# Side-chain requirements of a minibinder against a Lactococcus DUF1934 protein

The surface that the binder covers on its target, a DUF1934 domain-containing protein from Lactococcus, is built mostly of β-strands and mixes aliphatic and aromatic side chains with charged ones. A 72-residue minibinder meets it with several strands and a loop. All structures and binding effects described here come from computation, and none has been measured in a laboratory.

Target sequence: MIMEIIIRNRIKIDQQEELVKEIHQGELKKGEHQTLLKYQNAANEKVLLKFDENEVIMTRFAKRPIKMHFHPEIPSLTEYEGLGELSILTNALSIDHESRTIKINYQLSQGAQKIADYHLRIDWREQNVEGETNG

Starting binder: MRRFVFRSREEDGVAWMVADVDEDGNARIRAYLFDDDGFPQSMLEAERPGDWTEEDLRREFRRRVEEVRRQQ

Backbone model:
């Protein structure tokens, strides 16, 4: 199913904020136990979002896959080439299938040093694409 | 100590640099690149001795943004 995927990401570093908003064309696939959203970012890297009721796993396929696991009770690690391991602490996670919205508040750290706080919102909706939509 | 923040919104991401310059002019630079969705792409930290001015730092920021673009 062709979807419009809207990413709103508020990044906070040292009292400074940057709000990023992107709209992607992608696909939704519902499996037995989890839902999959996929799209390509502006660098033409495939991005997969896998989620159920409790967690979100995002995989970005750069030269080496970068996997970010968001779970409100389990801190996780992500490997970033050149920097080593970064820690992800998920402070709040909301997955709402009815409103088709995911909200993730998380903190990114390197060792004991906090790098950034994120307020991430992901919305998806059916894309009304003329020419691809049959009556 | 004086802190300078440089940010540039690019088509394919966000470049962000924070520089702390002490009383002797030495700079501690933290540079971040985030992709178009705001996820980390690259990060580095460096200490640079010298007499750094805001103009010098702005030039360094632009140089780093250009260098990262070429790697892509």
């Amino acid at each position: 199913m062709i979807m419009e995927i809207i990413i709103r990401n508020r990044i906070k570093i040292d009292q400074q904020e940057e709000l990023v908003k992107e709209i992607h064309q992608g696909e939704l696939k519902k499996g037995e136990h989890q839902t999959l959203l996929k799209y390509q970012n502006a660098a033409n890297e495939k991005v997969l979002l896998k989620f159920d009721e409790n967690e979100v796993i995002m995989t970005r396929f750069a030269k080496r896959p970068i996997k970010m696991h968001f779970h409100p009770e389990i801190p996780s690690l992500t490997e970033y080439e050149g920097l080593g391991e970064l820690s992800i602490l998920t402070n709040a996670l909301s997955i709402d299938h009815e409103s088709r919205t995911i909200k993730i508040n998380y903190q990114l750290s390197q060792g004991a040093q906090k790098i950034a706080d994120y307020h991430l919102r992901i919305d998806w909706r059916e894309q009304n694409v003329e020419g691809e939509t049959n009556g | 100590m004086r802190r300078f923040v440089f940010r540039s919104r690019e088509e394919d991401g966000v470049a962000w640099m924070v520089a702390d310059v002490d009383e002797d002019g030495n700079a501690r630079i933290r540079a971040y690149l985030f992709d178009d969705d705001g996820f980390p792409q690259s990060m580095l930290e460096a200490e640079r001795p010298g007499d750094w001015t805001e103009e010098d730092l702005r030039r360094e920021f632009r140089r780093r943004v250009e260098e990262v673009r070429r790697q892509q």

Each trial mutates the best design so far, and its mutations are carried forward only where stated. Residues belong to the binder unless assigned to the target.

## The acidic loop

In our computational screen, D36Y is predicted to weaken binding. D36 lies close to the like charge of target E22, but it also hydrogen-bonds to the backbone of target A42. The tyrosine variant cannot be placed reliably, so its contacts offer no explanation.

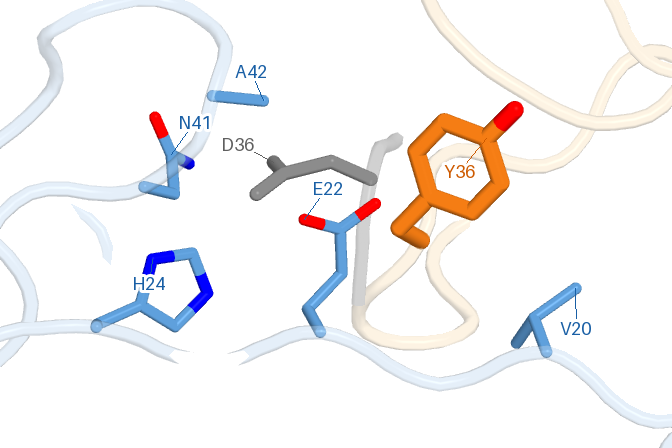
D36Y, with the old side chain in gray, the new one in orange, and target residues including E22 and A42 in blue. In every panel, a dashed line is a polar contact in that particular model; only those that persist from model to model count as bonds in the text.

Assessed against the target, D35P shows a large loss in predicted affinity. D35 forms a salt bridge with target R60, whereas the variant has no dependable binding geometry. Proline removes the charge and restricts the backbone, and either effect could unsettle the loop.

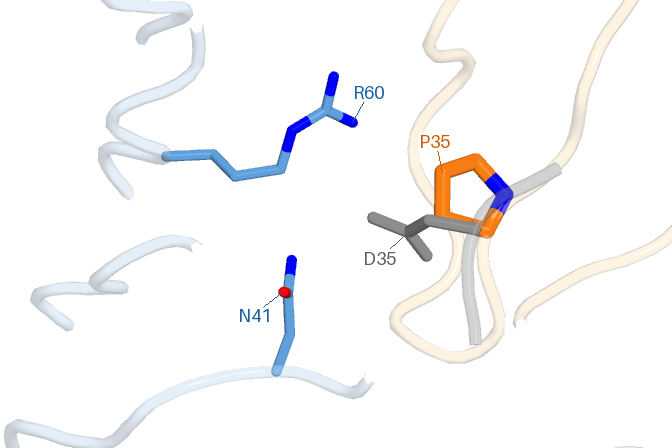
D35P beside target N41 and R60.

## The second strand and the span from Y32 to P40

Versus the best design so far, V18I is probably the stronger binder in the model, and it is carried forward. Valine grazes target D14, while isoleucine lightly touches target I13 and Q16. The added carbon may improve nonpolar packing, although such faint contacts explain little.

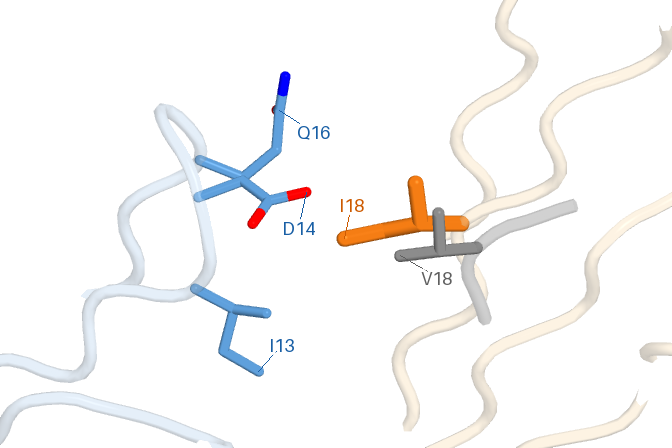
V18I near target I13, D14 and Q16.

P40V is predicted to strengthen binding and is also kept. Both residues rest against target Y80 and L108, but the backbone hydrogen bond moves from target R60 to Y80. Valine has the amide hydrogen that proline lacks, which may allow a better backbone pairing. The gain comes despite lost polar contacts elsewhere, including the salt bridge from R30 to target D14.

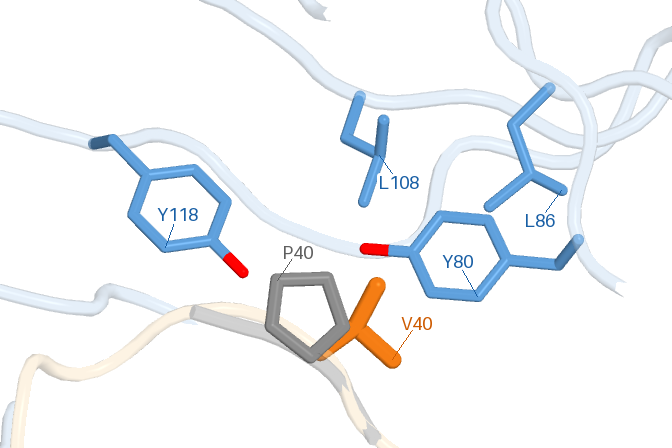
P40V among target Y80, L86, L108 and Y118.

For Y32L+D36F+D37L, the computed result is a loss in affinity. The binder shifts, with F36 lying against target V20 and E22, and L37 reaching target I7, M58 and L120. L32 keeps the tyrosine's contact with target I115 but loses I13, and F34 leaves target I11. Thinner packing on these isoleucines may be the cost, but no single mutation can be blamed.

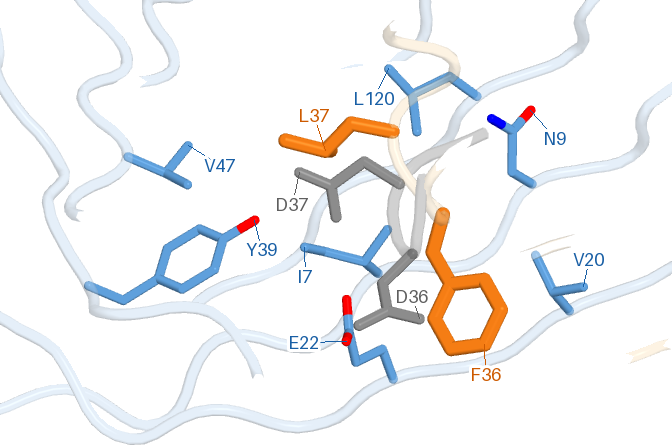
D36F+D37L near target I7, V20, E22 and L120, with the old binder laid onto the new pose.

Compared with the best design so far, W16F is expected to bind about equally well, so tryptophan stays. The smaller ring retains target I13, Q16 and E18 but gives up target I11 and E17. New packing between R7 and target E18 may offset this.

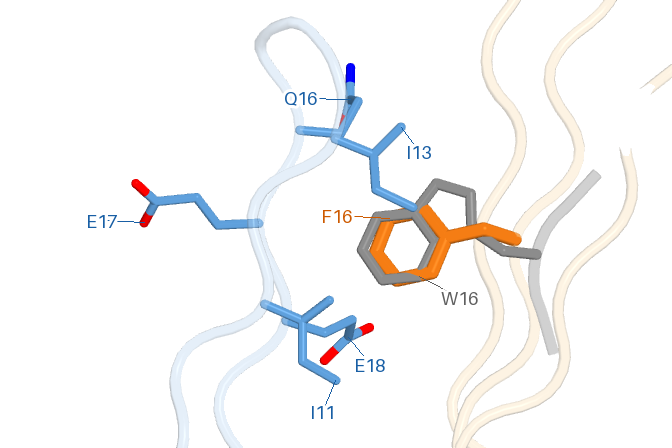
W16F with target I11, I13, Q16, E17 and E18.

In the screen, D36F alone is predicted to weaken binding greatly. Phenylalanine removes the repulsion with target E22, adds contact with target V20 and forms a backbone hydrogen bond to target N9. Its neighbour D37, however, loses its own backbone bond to that residue and its packing against target I7. The ring may be accommodated at the aspartate's expense.

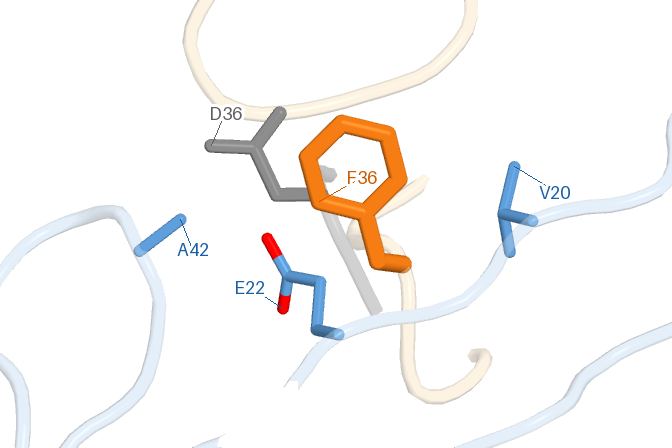
D36F beside target V20, E22 and A42.

Variant D35E, modelled against the target, shows a large loss in affinity. Glutamate keeps the charge that pairs D35 with target R60, yet no reliable complex emerges. Taken with D35P, this suggests that the position depends on aspartate's short reach and geometry, and that charge alone is insufficient.

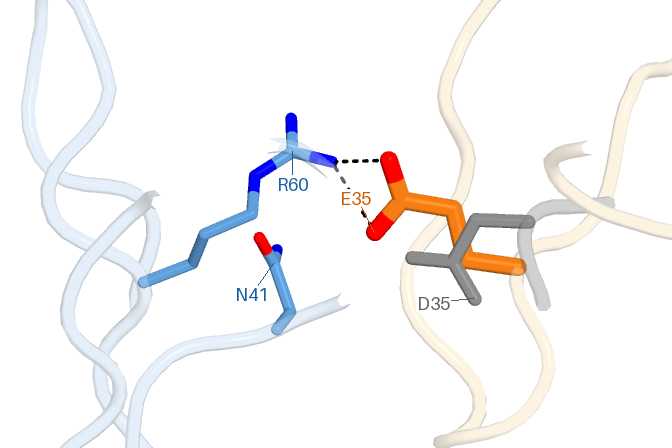
D35E beside target N41 and R60.

Versus the best design so far, I18V+D36F+D37L is predicted to be the stronger binder, and all three mutations are kept. Restoring V18 loosens the contact with target I13. F36 again meets target V20, E22 and N9. L37 gives up the aspartate's hydrogen bond to target H24, but keeps target I7, reaches target M58 and L120, and makes a backbone hydrogen bond to target Y106.

Leucine plausibly suits this nonpolar pocket and lets the loop accommodate F36, although D37L is never tested alone. This variant differs from the earlier Y32L+D36F+D37L design at both 18 and 32, so their opposite outcomes cannot be assigned to Y32 alone.

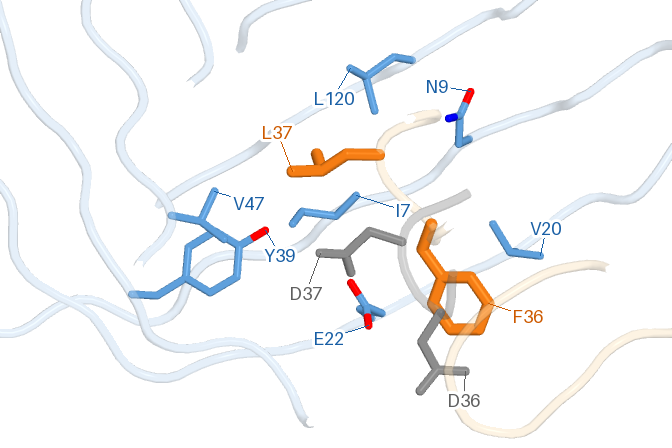
D36F+D37L among target I7, N9, V20, E22 and L120.

## The face of the binder's sheet

R7E+Y32F+F36P is predicted to weaken binding sharply. Beforehand, R7 hydrogen-bonds to target Q16 and E17 and forms a salt bridge with target E18, Y32 covers target I13 and I115, and the F36 backbone bonds to target N9. The variant's placement is uncertain. Glutamate could repel target E18 and proline could disrupt the backbone pairing, but neither effect is separable from removal of the tyrosine hydroxyl.

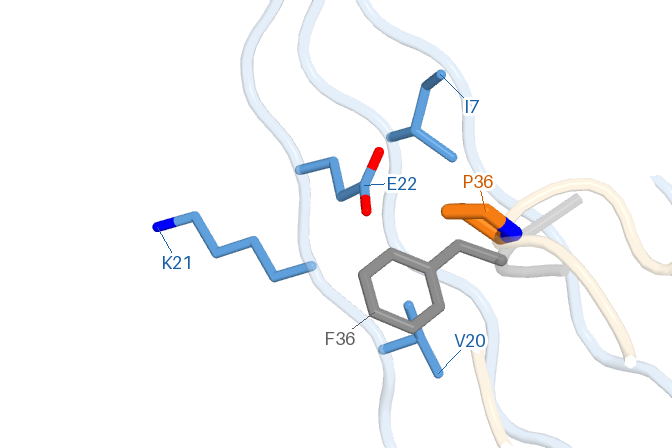
F36P near target I7, V20, K21 and E22.

Assessed in the present background, W16F gives a gain in predicted affinity and is carried forward. This time phenylalanine keeps target I11 along with I13 and Q16, and exchanges target E17 for E18. F34 also regains target Y118. Since the same mutation was neutral earlier, its benefit appears to depend on the intervening changes at 18, 36 and 37.

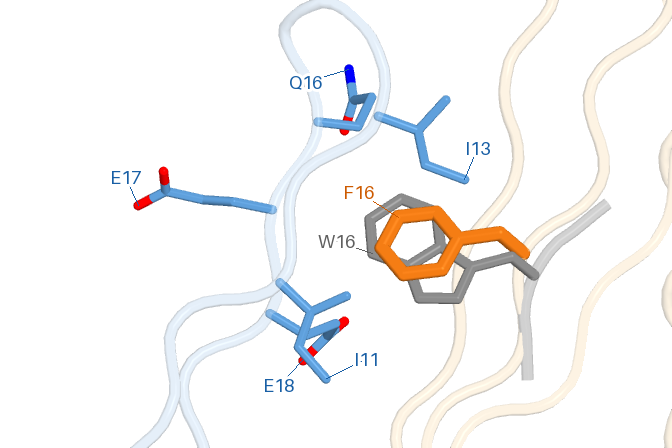
W16F against target I11, I13, Q16, E17 and E18.

## The fourth strand and the adjoining loop

Next to the best design so far, E45Q is probably an equally good binder in the model, and it is not adopted. E45 has no persistent partner and glutamine only brushes target Q110, so this charge seems to matter little.

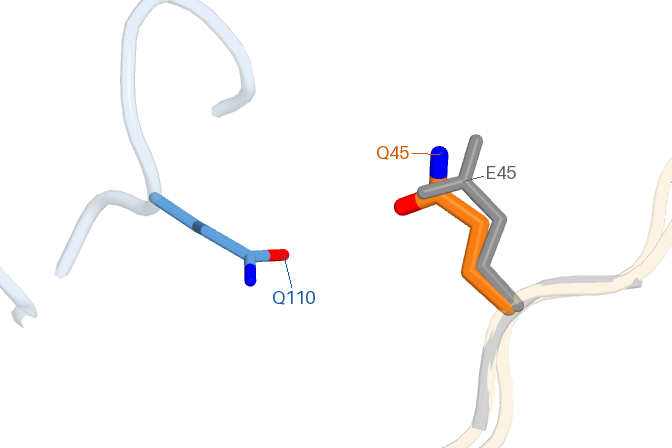
E45Q near target Q110.

In our screen, Q41V is predicted to leave binding essentially unchanged, and glutamine remains. Either residue makes only glancing contact with target R60, consistent with a peripheral position.

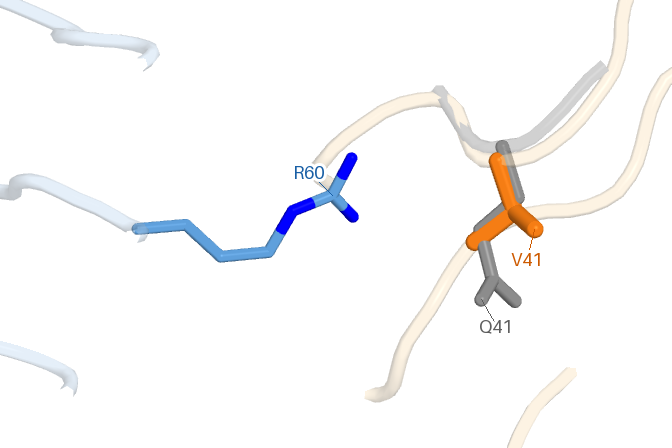
Q41V near target R60.

For V5M+R30D+V40R, the calculation gives a large loss in affinity. V5 ordinarily touches target Q16, R30 lies against target Q113, and V40 sits on target Y80 and L86. No trustworthy arrangement is found for the variant. Placing a long, charged arginine in the nonpolar site of V40 is a plausible cause, although the other mutations may contribute.

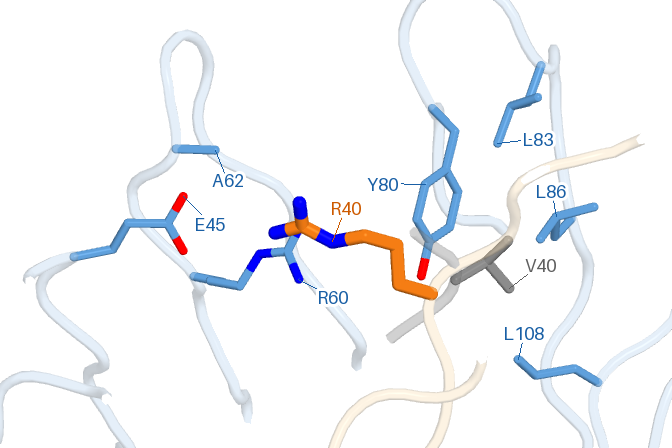
V40R near target R60, Y80, L83, L86 and L108, with the variant laid onto the earlier design's pose.

Versus the best design so far, M43N is expected to bind about as well, and it is set aside. Methionine spans target L83, L86 and Q110, of which asparagine retains only L83, while V40 moves from target L86 to L83. The methionine's wider packing thus appears dispensable.

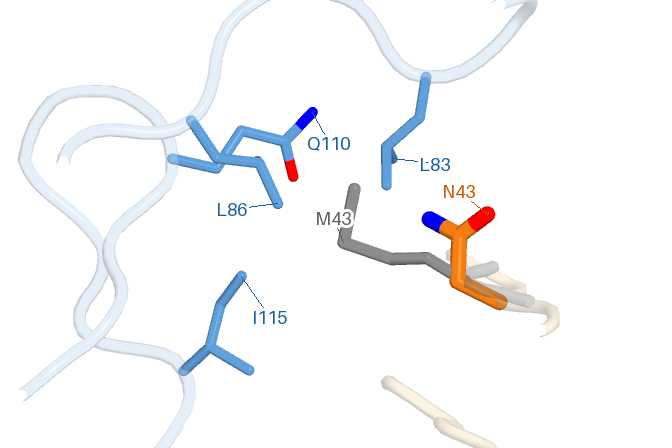
M43N with target L83, L86, Q110 and I115.

F39Y is predicted to leave binding about the same, so phenylalanine stays. Tyrosine preserves most of the ring's packing and adds hydrogen bonds to the backbone of target M58, R60 and I66, while R9 loses its bond to target L19. The new bonds may merely repay that loss and the cost of removing a hydroxyl from water.

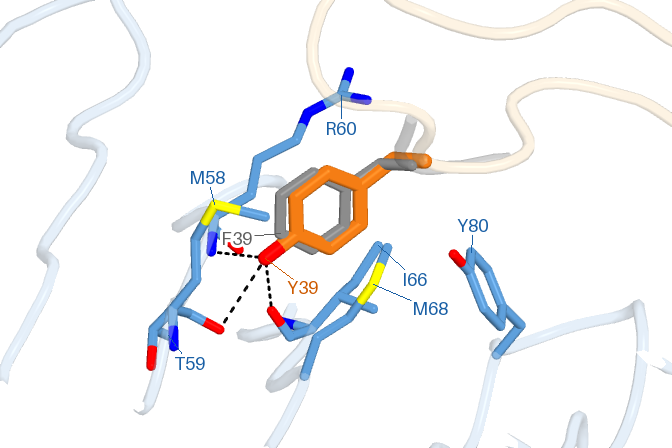
F39Y among target M58, R60, I66 and M68.

Variant F36D+L37D+M43I shows a loss in computed affinity. D36 again places a negative charge beside target E22, and D37 recovers target H24 but withdraws from target M58 and L120. I43 trades target L86 for I115, and R3 loses its salt bridge to target D14. Because position 43 tolerates asparagine, the aspartates are the likelier cause, though isoleucine is not tested separately.

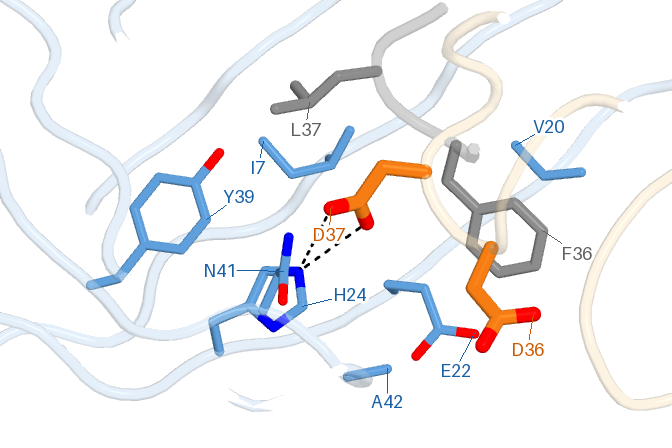
F36D+L37D near target I7, E22, H24 and A42.

## The interface as a whole

The best design overall carries W16F+D36F+D37L+P40V and is predicted to bind far more strongly than the starting binder, with a confidently modelled interface.

Final binder: MRRFVFRSREEDGVAFMVADVDEDGNARIRAYLFDFLGFVQSMLEAERPGDWTEEDLRREFRRRVEEVRRQQ

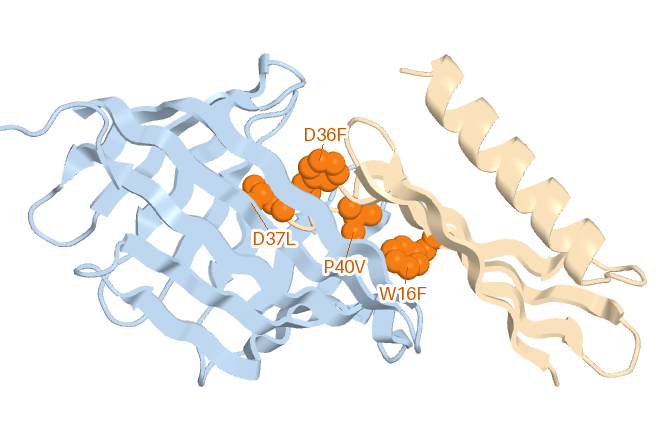
The whole final complex, with the target in pale blue, the binder in pale orange, and side chains that differ from the start as orange spheres.

The predictions favor a largely nonpolar loop that also hydrogen-bonds through its backbone. This means leucine at 37 against target I7, M58 and L120, phenylalanine at 36 over target V20 and E22 when that leucine accompanies it, an aromatic ring at 39 against target M58, I66 and M68, and valine at 40 on target Y80. Position 35 is best left as aspartate, facing target R60.

On the sheet, the favored design covers target I11, I13 and I115 with aromatic residues at 16, 32 and 34, and prefers phenylalanine at 16 in the final background. Its arginines at 3, 7 and 9 pair with target D14 and E18, although their individual contributions are untested. Positions 41, 43 and 45 each tolerate the single substitution tried. The predictions argue against proline or glutamate at 35 and an aromatic residue at 36 beside D37. With less certainty, because the evidence comes from combined mutations, they also disfavor acidic residues at 7 or 30, leucine at 32, proline at 36 and arginine at 40.